# Sequence changes in a minibinder against a NusG family protein

The target is a transcription termination/antitermination NusG family protein from Enterobacteriaceae.

Target sequence: MKGQKQFYLLQCSPHFHQSVLLQLSRSGIAYYNPVIRTFYKRRDCSAYRGQIMPMFPGYVFVLLDFEVVHPSCFTRMKNVYGLVSFGEYPAEVPLSVINEVALLNKSNFC

Starting binder sequence: NEKRLKRADKAVKKNDKKLDKLYKKLKKAGLPGYTKKTVKLGFYLMVLASEGKSPEETLKDFEDFIETIINIQ

All structures and binding outcomes here are computed predictions, not measurements.

## L48I/E51P

With L48I/E51P, predicted affinity stays about level with that of the starting design, our first parent. In the binder's second helix, L48 only grazes target F86, and I48 has no stable contact. In the following loop, P51 rests against F86, which E51 merely brushed. The small loss and gain may offset each other, and neither change is kept.

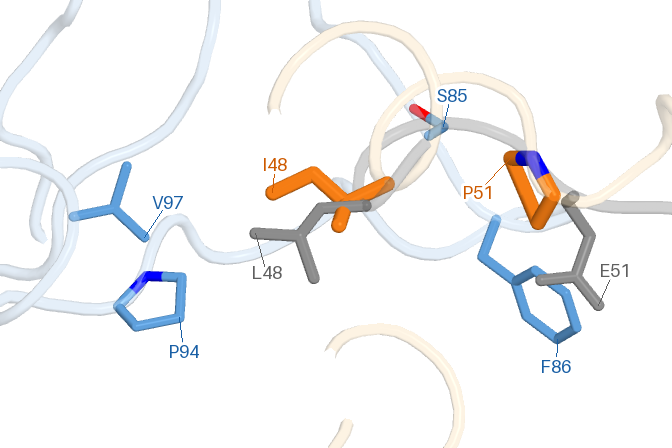
E51P and L48I near target S85, F86, P94 and V97, with old side chains gray, new ones orange and target residues blue. Dashes in these pictures mark polar contacts in a single prediction; the text follows the consensus of the predictions, so the two can differ.

## L45I/T68S

The predicted binding verdict on L45I/T68S is steady. In helix 2, I45 lies against target F56 and V97 just as L45 does, suggesting that this hydrophobic patch accepts either shape. In helix 3, serine lacks the methyl group of T68 and loses contact with target P14, at no evident cost. The parent stays.

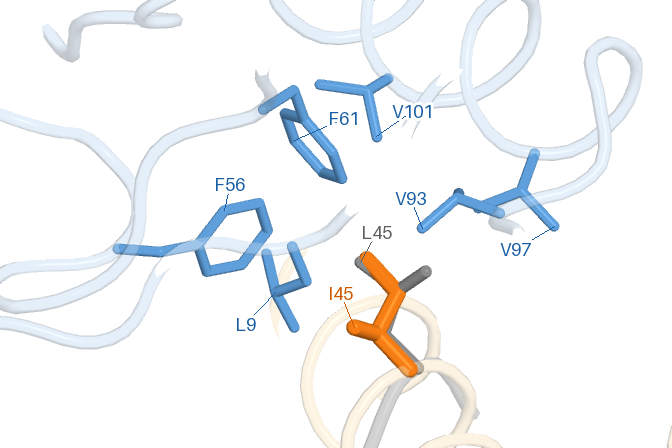
L45I among target L9, F56, F61, V93, V97 and V101.

## Y34F/Q73W

Upon Y34F/Q73W, the complex is predicted to form less readily. In the parent, loop residue Y34 sits against target I36 and M55 and hydrogen bonds to the backbone of P54 and M55. The binder's last residue, Q73, just skims target T38, Q51 and M53. The mutant cannot be placed reliably and is dropped. Losing the tyrosine hydroxyl is a plausible cause, but the bulky W73 could also contribute.

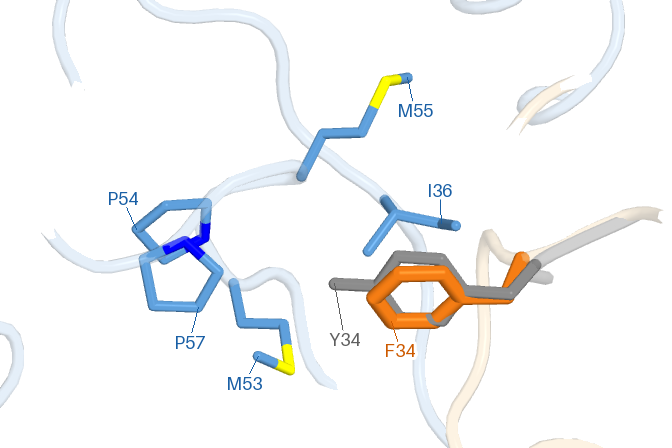
Y34F laid onto the parent's pose, near target I36, P54 and M55.

## R4Y/K37R

For R4Y/K37R, computed affinity is maintained. In helix 1, Y4 takes over the contact R4 makes with target F86. In helix 2, R37 keeps the lysine's contact with target L104 and adds a salt bridge to E100. Charge pairs often gain little because both partners must shed water, which may apply here. Neither change is carried forward.

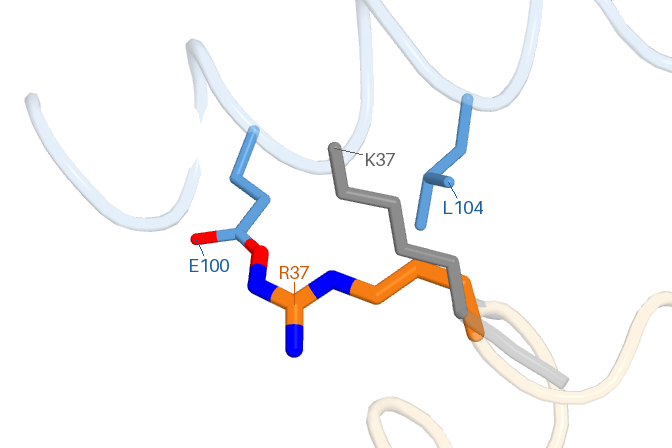
K37R beside target E100 and L104.

## R4V/Y34I

The verdict on R4V/Y34I is worse predicted binding. Valine shortens the side chain that reaches target F86, while isoleucine removes the ring and hydroxyl that meet target I36, P54 and M55. The mutant's position on the target is uncertain, and the parent stays. Suspicion again falls on position 34, though this pair cannot separate the two changes.

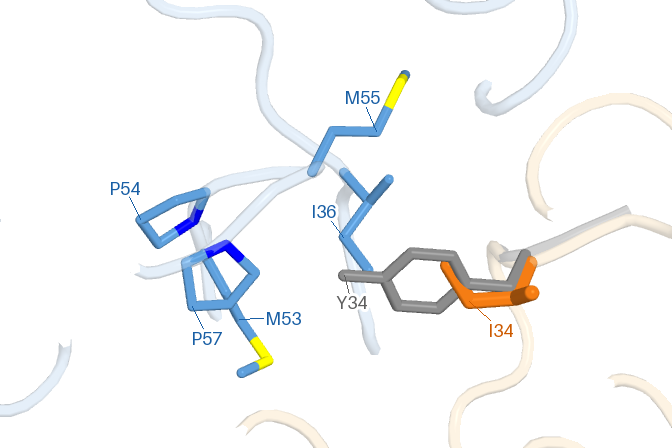
Y34I near target I36, M53, P54 and M55.

## Y34R

With Y34R, the modelled complex forms less readily. No dependable bound arrangement emerges, and because this change comes alone, the loss belongs to position 34. Arginine can donate hydrogen bonds, but its flexible, charged side chain probably cannot replace a ring that lies on target I36 and M55 while presenting a hydroxyl to the backbone. Y34 is retained.

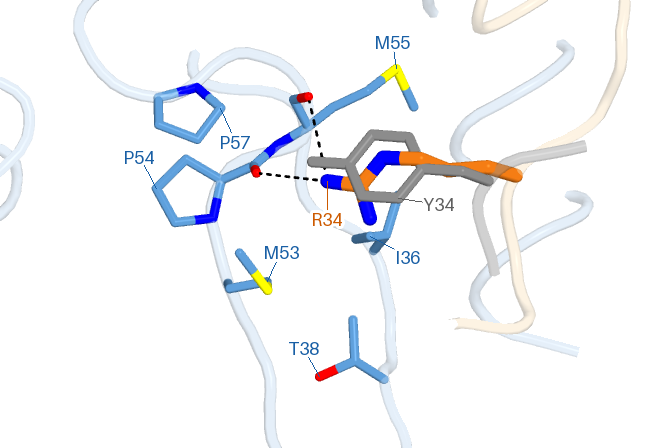
Y34R near target I36, T38, P54 and M55.

## Y34I/L41W

Predicted affinity worsens with Y34I/L41W. In the parent, L41 of helix 2 fits against E100, V101 and L104 on a target helix. Tryptophan might crowd that spot, but the mutant's contacts are too uncertain to read, and losing Y34 could explain the result by itself. Both changes are discarded.

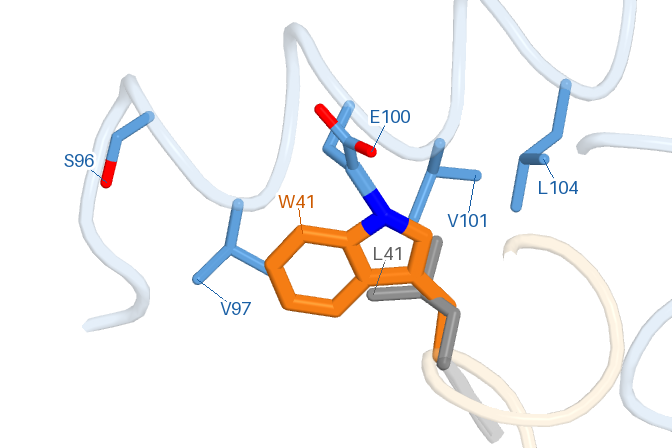
L41W beside target V97, E100, V101 and L104.

## D9E/K24N

For D9E/K24N, the computed binding verdict is steady. Both positions lie in helix 1, and neither holds a lasting contact with the target before or after the change, which fits the neutral result. The parent is unchanged.

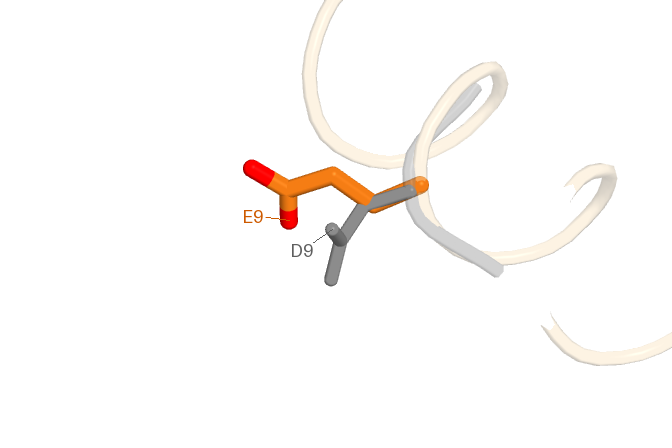
D9E, with no target residue close enough to draw.

## E51D/F65Y

Upon E51D/F65Y, the complex is predicted to form more readily. In helix 3, F65 touches target F56, P57 and Y59. Y65 keeps the latter two and adds a hydrogen bond to the backbone of P57, whose carbonyl is a natural partner for a hydroxyl.

Meanwhile, D51 settles against target F86, which E51 only grazed, and binder I72 gains contact with target P14. The hydrogen bond is an attractive explanation, but either change could contribute. This mutant becomes the parent.

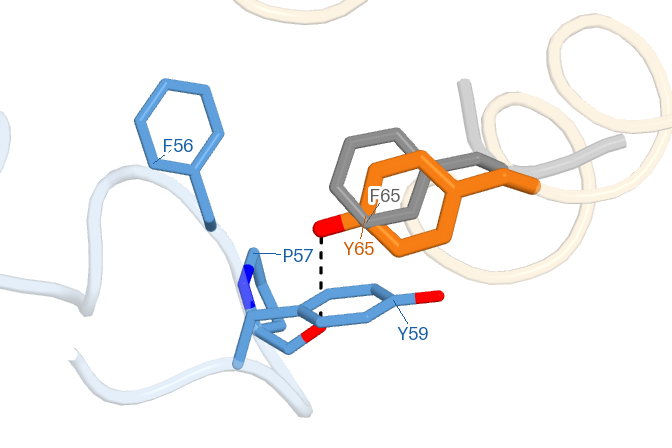
F65Y beside target F56, P57 and Y59.

## L5T/Y65L

With L5T/Y65L, predicted affinity falls sharply. In the parent, L5 of helix 1 scarcely reaches target P94, whereas Y65 engages target P57 and Y59. Leucine offers neither the ring nor the hydroxyl, making Y65L the likelier cause, although threonine could also destabilize helix 1. The mutant has no reliable placement and is dropped.

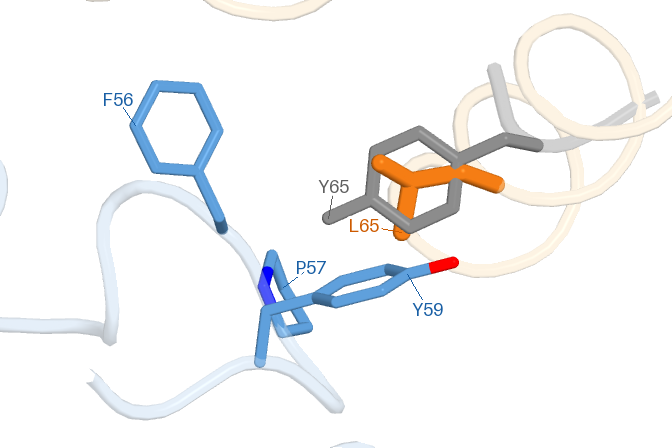
Y65L near target F56, P57 and Y59.

## Y65F/I72F

The verdict on Y65F/I72F is weaker modelled binding. F65 regains target F56 but gives up the hydrogen bond to P57. Further along helix 3, F72 keeps the isoleucine's contacts with target P14 and P57 and extends to M53 and P54. Touching more residues is evidently not enough: the hydroxyl may matter more, or the larger ring at 72 may fit awkwardly. The parent stays.

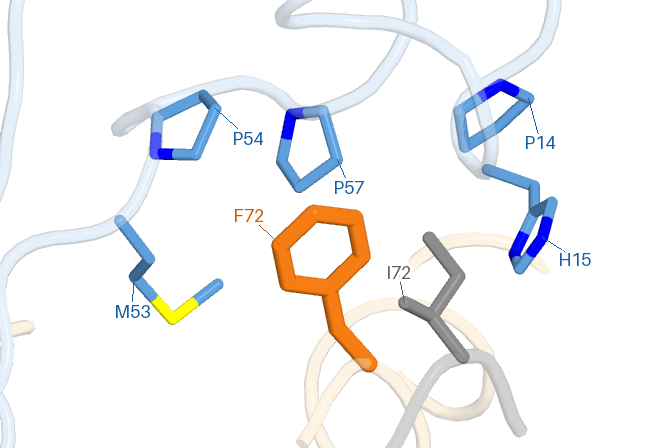
I72F among target P14, H15, M53, P54 and P57.

## Y34Q/L45N

After Y34Q/L45N, the complex is expected to form far less readily. In the parent, Y34 covers target I36, M53 and M55 alongside its backbone hydrogen bonds, and L45 meets target F56, F61 and V97. Polar amides probably suit both greasy surfaces poorly, though no trustworthy pose is available to show it. Neither change is kept.

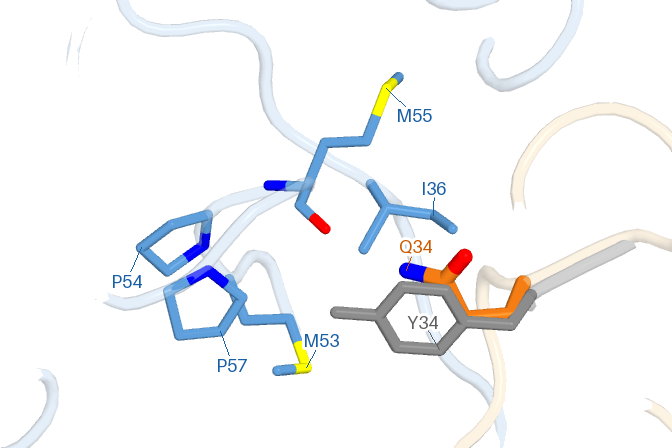
Y34Q laid onto the parent's pose, near target I36, M53, P54 and M55.

## T38I/I72L

Predicted affinity improves greatly with T38I/I72L. In helix 2, I38 contacts target M55 as T38 does, but offers only hydrocarbon to that nonpolar side chain. L72 retains target P14 and P57 and adds H15, while binder loop residue L31 picks up target M53. A better hydrophobic fit is a reasonable inference, although the credit cannot be divided. Both changes enter the new parent.

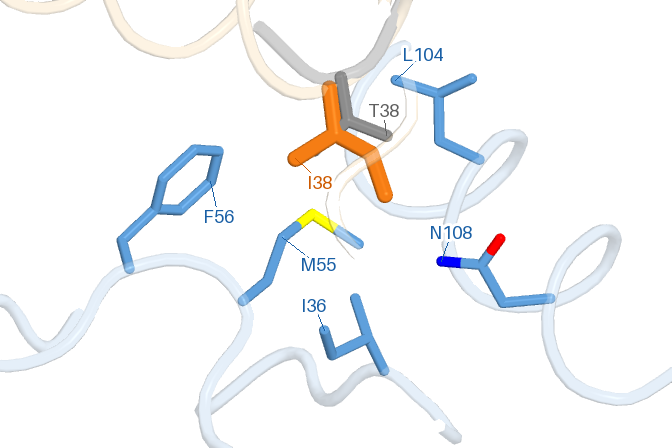
T38I among target I36, M55, F56, L104 and N108.

## K37L

The predicted verdict on K37L is steady binding. Lysine and leucine both lean on target L104, as arginine did earlier. This suggests that the contact uses the carbon portion of the side chain and depends little on charge. The parent keeps K37.

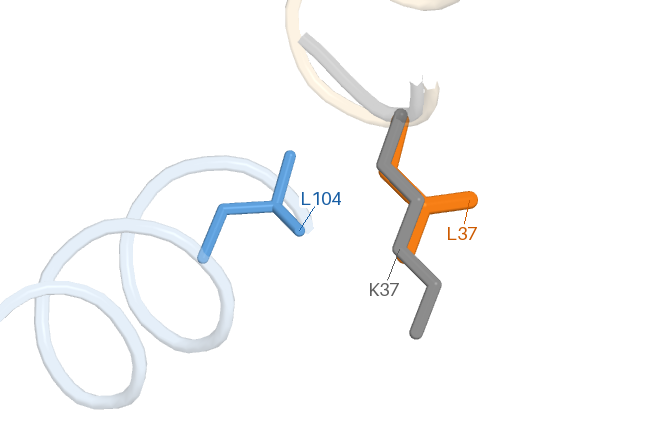
K37L beside target L104.

## G42F/T68Y

Upon G42F/T68Y, the computed complex forms less readily. G42 in helix 2 hardly meets target F56, whereas F42 presses against F56, P57 and Y59. Y68 keeps the threonine's contact with target P14. Their neighbours are affected too: binder Y65 gains target P14, and binder L72 loses target P57. The added rings may crowd an already well-filled region, though neither is tested alone. The parent stays.

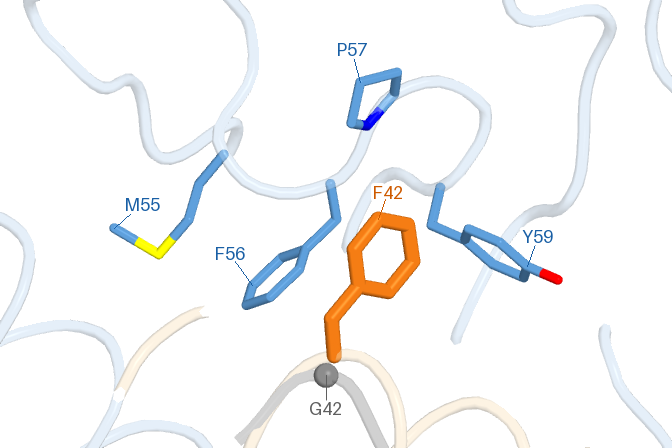
G42F near target M55, F56, P57 and Y59.

## A49F

With A49F, predicted affinity rises greatly. Near the end of helix 2, the small A49 only skirts target V84, S85 and F86. F49 reaches a largely hydrophobic group formed by target L9, V84, A91 and V93. The gain belongs to this single change, probably because the ring buries surface that alanine leaves uncovered. It is carried forward.

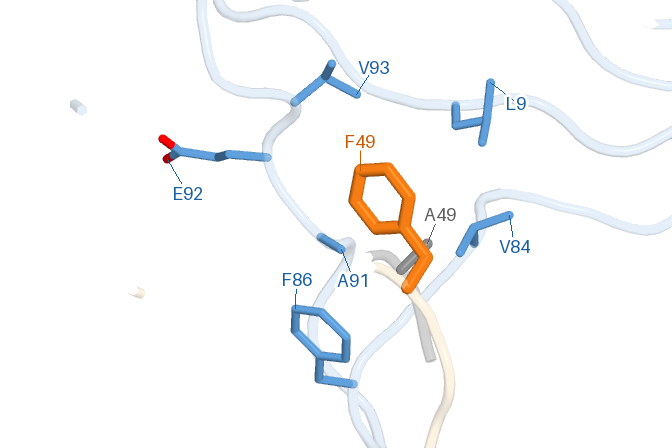
A49F among target L9, V84, F86, A91 and V93.

## The resulting design

The best design combines T38I/A49F/E51D/F65Y/I72L. It is predicted to bind far better than the start, with a confidently modelled interface.

Final binder sequence: NEKRLKRADKAVKKNDKKLDKLYKKLKKAGLPGYTKKIVKLGFYLMVLFSDGKSPEETLKDFEDYIETIINLQ

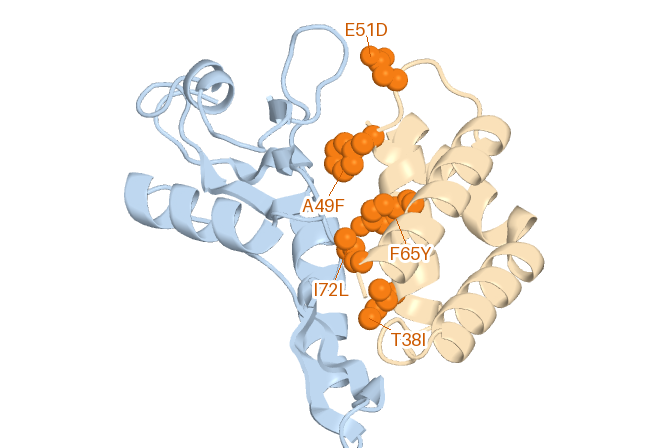
The whole final complex, with the target pale blue, the binder pale orange and side chains that differ from the start as orange spheres.

## What this target wants from a binder

The predictions favor a hydrophobic binding face with tyrosines at binder positions 34 and 65. In the final model, Y34 lies on target I36, M53 and M55 and hydrogen bonds to the P54 backbone, while Y65 lies on target P57 and Y59 and bonds to the P57 backbone. Every mutant that removes either tyrosine fares worse, though only position 34 is tested alone.

Along helix 2, they favor phenylalanine at 49 for the patch around target L9 and V93. Aliphatic residues complete that face: I38 on target M55, L41 on target F56, V101 and L104, and leucine or isoleucine at 45 on target F56 and V97. Elsewhere, L72 meets target P14, H15 and P57, and D51 touches target F86 and bonds to the G87 backbone. The support for I38, L72 and D51 comes only from paired changes.

Binder positions 4 and 37 appear tolerant, and changes at 9 and 24 offer no predicted gain. The predictions argue against replacing the tyrosines and, less certainly, against a polar residue at 45 or extra aromatic bulk at 42, 68 and 72.